Researcher: A tryptophan, the largest of the amino acids, sits in a loop of our target, the P/Homo B domain of rat proprotein convertase subtilisin/kexin type 5. The binder is a nanobody, and both chains are numbered sequentially, without an antibody scheme.

The target sequence: TVPQQHVCVESTDRQIKTIRPNSAVRSIYKASGCSDNPNHHVNYLEHVVVRITITHPRRGDLAIYLTSPSGTRSQLLANRLFDHSMEGFKNWEFMTIHCWGERAAGDWVLEVYDTPSQLRNFKTPGKLKEWSLVLYGTSVQ

The starting nanobody: QLQLVESGGGLVQAGGSMRLSCAASRNIDDYAVGWHRQAPGKQRELVAKIYDGDTTYADSVKGRFTISRDNTKNTVYLQMNSLKVEDTAVYYCAAIKYFEPGPYWGQGTQVTVSS

Modelled complex:
């Protein structure tokens, strides 16, 4: 029989981190997979959504990676030379299926890289304001 | 609705080889595809997955099993070499795609490895 699918929302602390040019920020969240709530408990992943809020002077200069507790690193966003937006990301959703079949609980690592292009007008730093995980999966494999 | 059909299972002696096929009812280029197995009395486990050219294997099968994809035939393969009695299980194909309900599961194919 196919196991029942659950959704677990895990919000990180609102610890704002400065994103400096030519550097990266790393934010770590220890997820339980909602282990204290049987109706939402995700032990084994199907897919993962990351909701991210970032302010930044040039959105295309950003690249974003997510590393699962098992060490699987997913590129959520690549640099884009012609994305000149100054609007950043406001609770923007990024999705990966690279972690399918892995355990949900443990340390999730978000990395945001700022690589200024030749088209960047201002080198002011950005900010990683918050992120959260939406874990989709099952309590049994 | 995506349909997956496994084939290629059967009886094989330890040390032998076998290739499983997972035929999809439509194009699966955008899907992650995995092979799972379930031995009697044990939980189902992921043994191999392939997505966008990246492959991942369970430690118990690394170096012996190879997952591959032929997009012209909508088919994913599991090449199983140096088979052990412990590899005896029902093998299931499963597929998942961004922004669709899933995973989709096949009905399985039995692999029996005799000593």
């Amino acid at each position: 029989t196919v196991p029942q699918q659950h959704v677990c929302v895990e919000s990180t602390d609102r610890q704002i981190k400065t994103i400096r040019p030519n550097s990266a920020v790393r934010s770590i969240y220890k997820a339980s997979g909602c282990s204290d709530n049987p109706n939402h408990h995700v032990n084994y992943l199907e897919h993962v959504v990351v909701r991210i809020t970032i302010t930044h002077p040039r959105r295309g200069d950003l690249a974003i990676y997510l590393t699962s507790p098992s060490g699987t690193r997913s590129q959520l966003l690549a640099n884009r030379l012609f994305d000149h937006s100054m609007e950043g990301f406001k609770n923007w959703e990024f999705m990966t299926i690279h972690c399918w079949g892995e355990r949900a609980a443990g340390d999730w690592v978000l990395e945001v890289y700022d690589t200024p292009s030749q088209l960047r007008n201002f080198k002011t730093p950005g900010k990683l304001k918050e992120w959260s995980l939406v874990l989709y999966g099952t309590s049994v494999q | 609705q995506l349909q997956l059909v496994e084939s290629g299972g059967g009886l094989v002696q330890a040390g032998g080889s076998m290739r499983l096929s997972c035929a999809a009812s439509r194009n699966i280029d955008d899907y992650a595809v995995g092979w799972h197995r379930q031995a009697p009395g044990k939980q189902r486990e992921l043994v191999a997955k392939i997505y966008d050219g990246d492959t991942t294997y369970a430690d118990s099968v690394k170096g012996r099993f190879t997952i591959s994809r032929d997009n012209t035939k909508n088919t994913v393969y599991l090449q199983m070499n140096s088979l052990k009695v412990e590899d005896t299980a029902v093998y299931y194909c499963a597929a998942i795609k961004y922004f669709e309900p899933g995973p989709y599961w096949g009905q399985g194919t039995q692999v029996t490895v005799s000593s």

Modeller: Every structure and outcome here comes from prediction, not measurement. The starting nanobody has no reliable placement on the target, and it is our template until a variant improves on it.

Researcher: What do p.Phe99Trp and p.Gly102Asn do in the binder's CDR3 loop?

Modeller: That variant is predicted to bind worse, so the template stays. It enlarges an aromatic ring and replaces a flexible glycine, but neither design has a dependable pose, so contacts cannot explain the result.

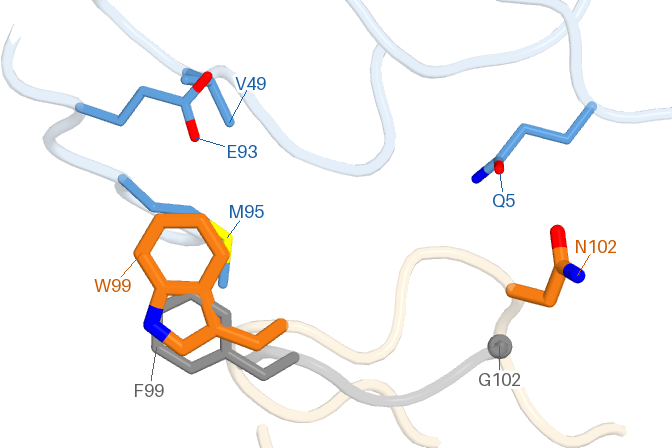
The changes p.Phe99Trp and p.Gly102Asn with target Gln5, Val49, Glu93 and Met95, showing old side chains in gray, new ones in orange and target residues in blue. The close-ups each come from a single predicted structure, whose polar contacts are dashed; the description keeps to bonds found in a majority of the models.

Researcher: And p.Tyr98Leu with p.Pro101Leu, in the same loop?

Modeller: Predicted binding is stronger, and this becomes the template. A defined pose appears, with binder Leu98 against target His47, Met95 and Ile97, a largely nonpolar patch that plausibly suits leucine. Binder Leu101 makes no consistent contact, though removing proline may free the backbone. Either change could be responsible.

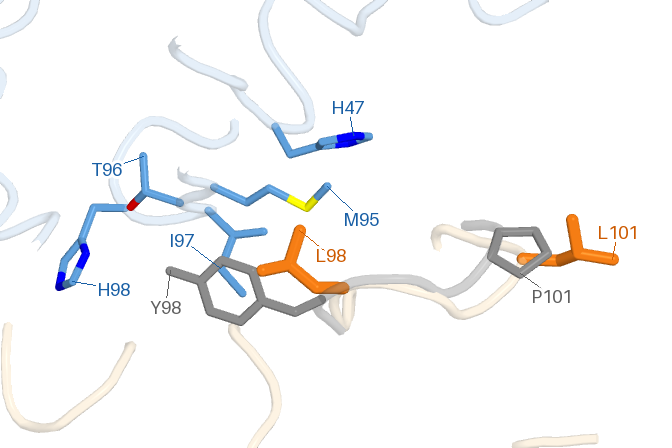
The changes p.Tyr98Leu and p.Pro101Leu with target His47, Met95 and Ile97.

Researcher: What about p.Lys97Thr, p.Phe99Tyr and p.Pro103Lys, also in CDR3?

Modeller: The variant is predicted to bind far better, and all three carry forward. Binder Lys97 only grazes target Ile97, whereas Thr97 makes a backbone hydrogen bond to target His47. Binder Pro103 brushes target Glu46 and Trp100, while Lys103 packs against both and forms a salt bridge with the glutamate. Binder Tyr99 gives up the phenylalanine's contact with target Met95.

Target His47 also gains packing from binder Ile96 and a backbone hydrogen bond from binder Glu100, while losing binder Leu98. Elsewhere, binder Gln43 meets target Val140, and binder Lys49 loses its salt bridge to target Glu102. The new bonds may anchor CDR3, but no change is isolated.

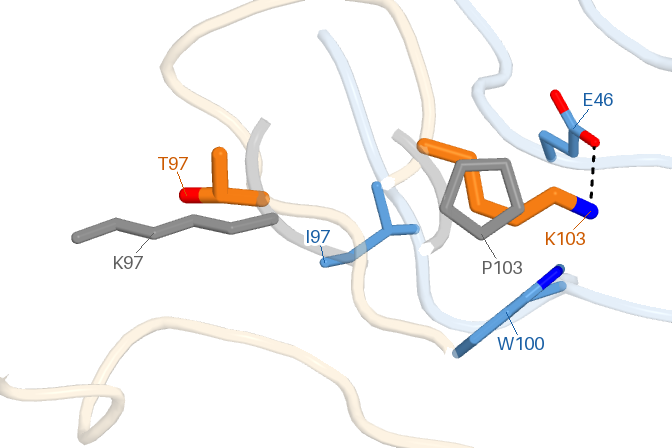
The changes p.Pro103Lys and p.Lys97Thr with target Glu46, Ile97 and Trp100.

Researcher: How do p.Ala32Ile, p.Lys49His and p.Leu101His fare, one in each CDR?

Modeller: Predicted binding is far weaker, with no trustworthy pose. In the template, which stays, binder Ala32 rests on target Ile97 and Trp100. Binder Lys49 lies against that tryptophan and hydrogen bonds to the backbone of target His98 and Trp100. Binder Leu101 now touches target His47, Met95 and Tyr136. Crowding at 32, shorter reach at 49 or polarity at 101 could each be to blame.

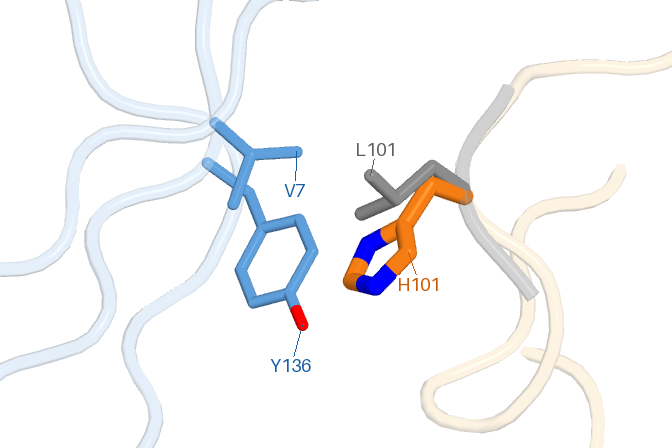
The change p.Leu101His with target Val7 and Tyr136, the old binder overlaid on the new pose.

Researcher: What does p.Asp52Tyr do in CDR2?

Modeller: Predicted binding is about the same, so the template is kept. Binder Asp52 only skims target His98, and tyrosine finds no lasting partner, which suggests a peripheral position. Binder Ile96 also loses contact with target Glu46.

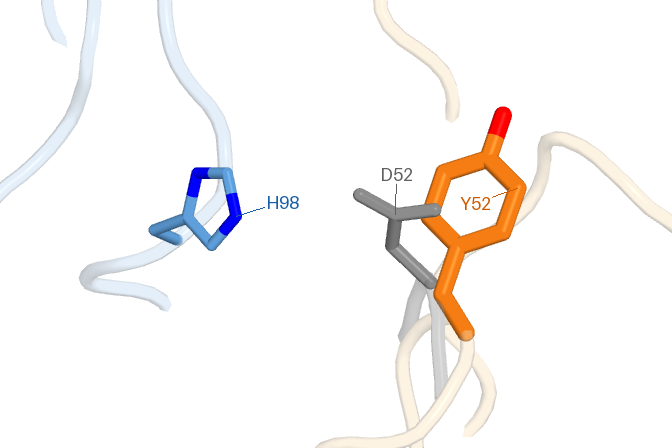
The change p.Asp52Tyr with target His98.

Researcher: And p.Asp52Glu with p.Ile96Gly and p.Leu101Pro?

Modeller: By the model, that variant is far less likely to bind, and it is dropped. Its placement becomes uncertain. The template's Ile96 contacts target Glu46, His47, Ile97 and Trp100, and its Leu101 also packs at the interface. Glycine loosens a backbone and proline restricts it, so together they may distort CDR3.

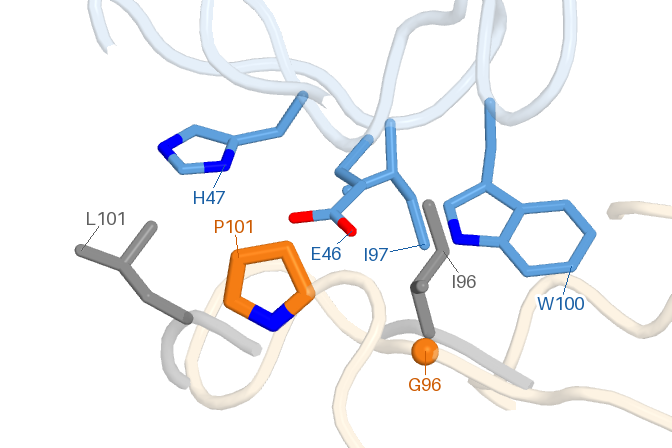
The changes p.Leu101Pro and p.Ile96Gly with target Glu46, His47, Ile97 and Trp100, the old binder overlaid on the new pose.

Researcher: What happens with p.Thr97Phe and p.Lys103Asn?

Modeller: The pair is predicted to bind far worse, and the template stands. No clear pose remains to support binder Thr97's bond to target His47 or binder Lys103's contacts with target Glu46 and Trp100. A bulky ring at 97 might displace the backbone, but asparagine's share is unknown.

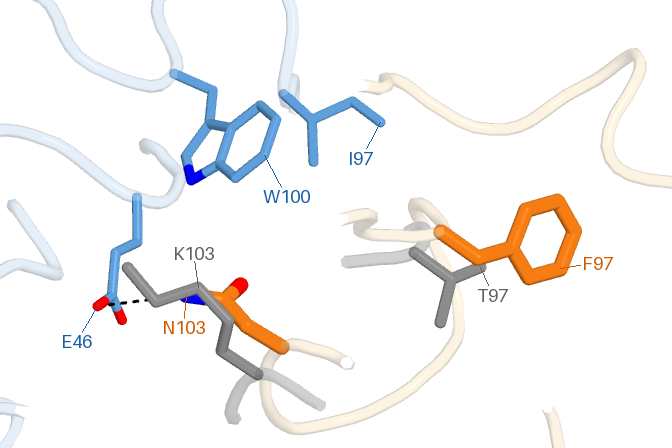
The changes p.Lys103Asn and p.Thr97Phe with target Glu46, Ile97 and Trp100.

Researcher: How about p.Val33Lys in CDR1 with p.Tyr51Leu in CDR2?

Modeller: Predicted binding is much weaker, the pose is unresolved, and neither is kept. The template's Val33 lightly touches target Trp100, and its Tyr51 lies against target Ile97 and His98. A charge near the tryptophan may be costly, or leucine may be a poor substitute for the flat ring.

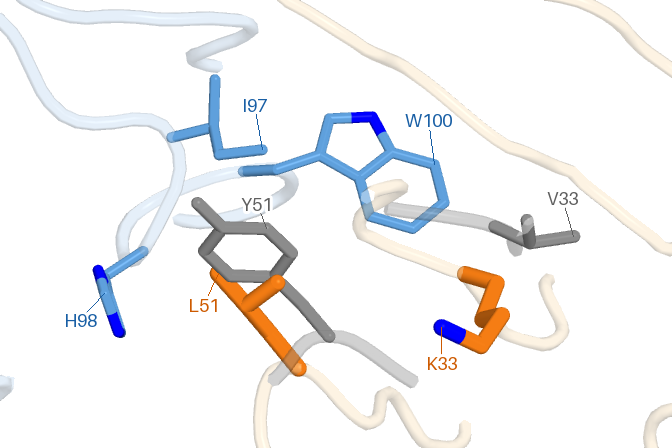
The changes p.Tyr51Leu and p.Val33Lys with target Ile97, His98 and Trp100.

Researcher: What of p.Ile96Gly and p.Leu101Pro with p.Lys103Pro?

Modeller: This variant is predicted to bind far worse and is set aside. CDR3's packing around target Glu46, His47 and Trp100 gives way to no credible arrangement. The recurring glycine and proline pair at 96 and 101 is suspect, though neither appears alone.

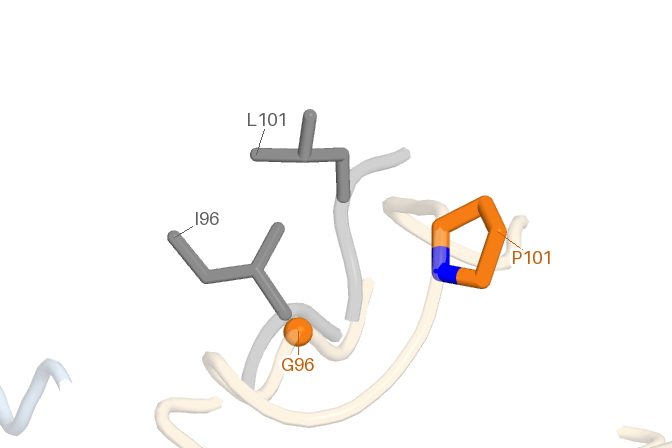
The changes p.Ile96Gly and p.Leu101Pro, the old binder overlaid on the new pose.

Researcher: And p.Ala32Phe by itself?

Modeller: It makes binding far less likely, by the model, so alanine stays. That small binder side chain fits against target Ile97 and Trp100, and with phenylalanine the nanobody has no settled position. Space is probably tight, which also fits the variant containing Ile32.

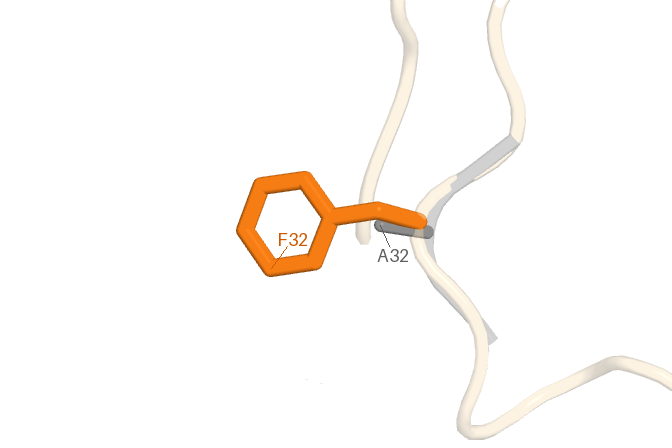
The change p.Ala32Phe, the old binder overlaid on the new pose.

Researcher: What does p.Asp52Gly do?

Modeller: Predicted binding is essentially unchanged, and we keep the template. The faint contact with target His98 disappears, and binder Gln38 gains a hydrogen bond to target Thr1. Side chain size seems to matter little here.

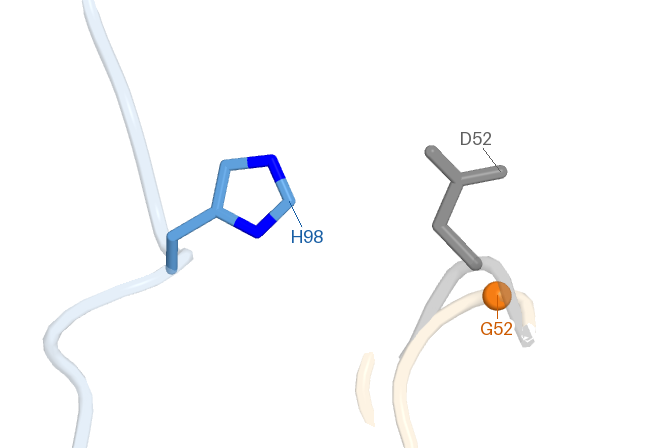
The change p.Asp52Gly with target His98.

Researcher: And p.Lys103Pro by itself?

Modeller: It is predicted to bind better and becomes the template. Binder Pro103 still packs against target Glu46 but loses the salt bridge and the contact with target Trp100, while binder Gln43 leaves target Val140. Those losses do not explain a gain, but the salt bridge appears dispensable.

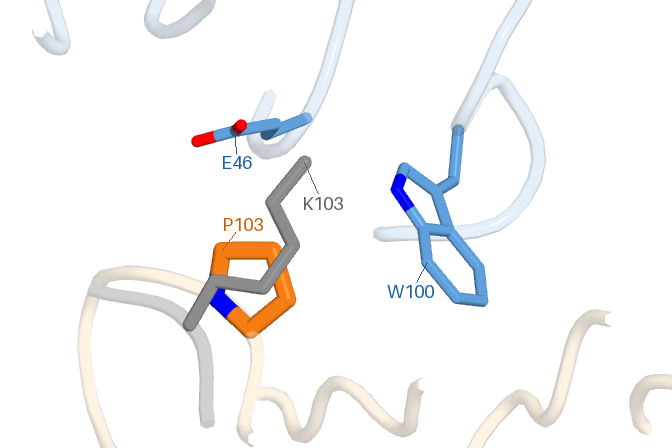
The change p.Lys103Pro with target Glu46 and Trp100.

Researcher: What about p.Val33Phe with p.Ala95Leu, in CDR1 and CDR3?

Modeller: Predicted binding is far weaker, so both are discarded. Despite their added bulk, both positions still only graze target Trp100. Binder Ala32, Asp54 and Leu101 gain contacts with target Ile97, His98 and Met95, respectively. However, target His47 loses packing from binder Ile96 and backbone hydrogen bonds from binder Thr97 and Glu100. The larger residues may push CDR3 out of register.

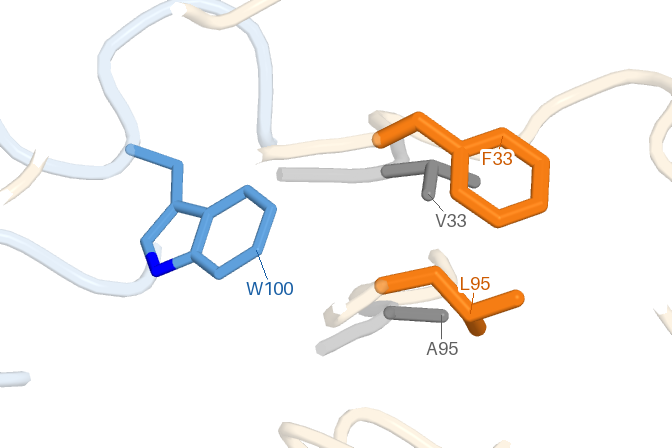
The changes p.Val33Phe and p.Ala95Leu with target Trp100.

Researcher: How do p.Ile96Ala and p.Pro103Thr fare?

Modeller: The variant is more likely to bind, by the model, and both are kept. Of isoleucine's contacts, binder Ala96 retains only target Trp100. Where proline just packs against target Glu46, binder Thr103 hydrogen bonds to target Glu46 and Trp100 and rests against the latter. Binder Leu46 gains a backbone hydrogen bond to target Gln141, and binder Leu98 leaves target Ile97. The polar bonds may outweigh the lost packing, but the two changes cannot be separated.

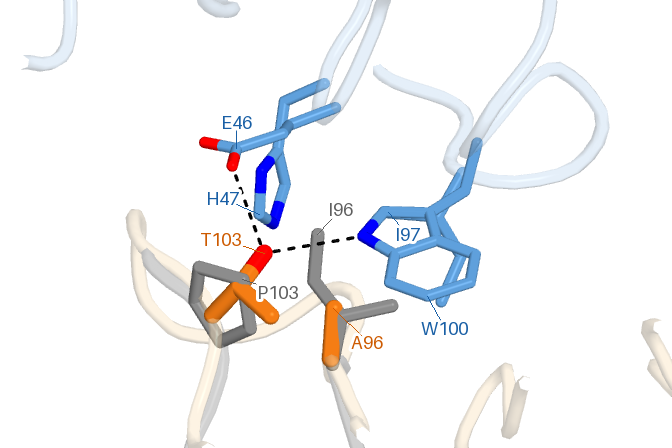
The changes p.Ile96Ala and p.Pro103Thr with target Glu46, His47, Ile97 and Trp100.

Researcher: Which design is best overall?

Modeller: That last variant, which has a confidently modelled interface and is predicted to bind far better than the start. It carries p.Ile96Ala, p.Lys97Thr, p.Tyr98Leu, p.Phe99Tyr, p.Pro101Leu and p.Pro103Thr.

Its sequence: QLQLVESGGGLVQAGGSMRLSCAASRNIDDYAVGWHRQAPGKQRELVAKIYDGDTTYADSVKGRFTISRDNTKNTVYLQMNSLKVEDTAVYYCAAATLYELGTYWGQGTQVTVSS

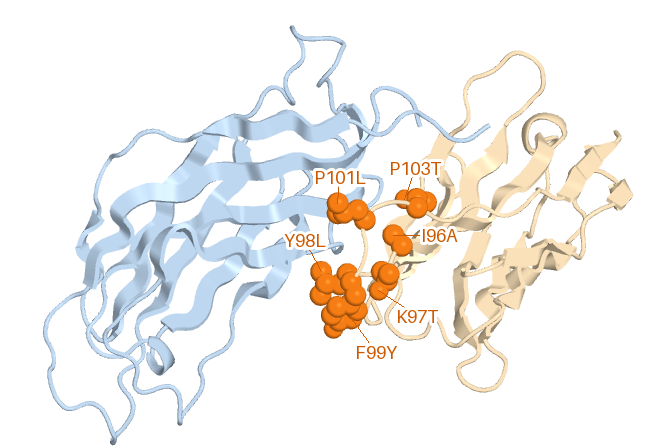
The final complex, with the target pale blue, the binder pale orange and side chains that differ from the start as orange spheres.

Researcher: So what does this target want from a binder?

Modeller: The predictions favor surrounding target Trp100 with small side chains, here binder Ala32, Ala94 and Ala96, alongside binder His36, Lys49 and Thr103. That lysine's long reach links it to the target loop's backbone and Glu102, while the threonine offers a short polar partner for target Glu46.

They also favor backbone hydrogen bonds from binder Thr97 and Glu100 to target His47, with nonpolar packing nearby: binder Leu98 on target Met95 and Thr96, binder Leu101 on target His47 and Tyr136, and the binder's aromatic Tyr51 on target Ile97 and His98.

Binder position 52 looks tolerant, whereas the predictions argue against bulk at 32. With less certainty, because those changes come in groups, they also disfavor larger residues at binder positions 33 and 95, a ring at 97, replacing Lys49 or Tyr51, and glycine at 96 paired with proline at 101.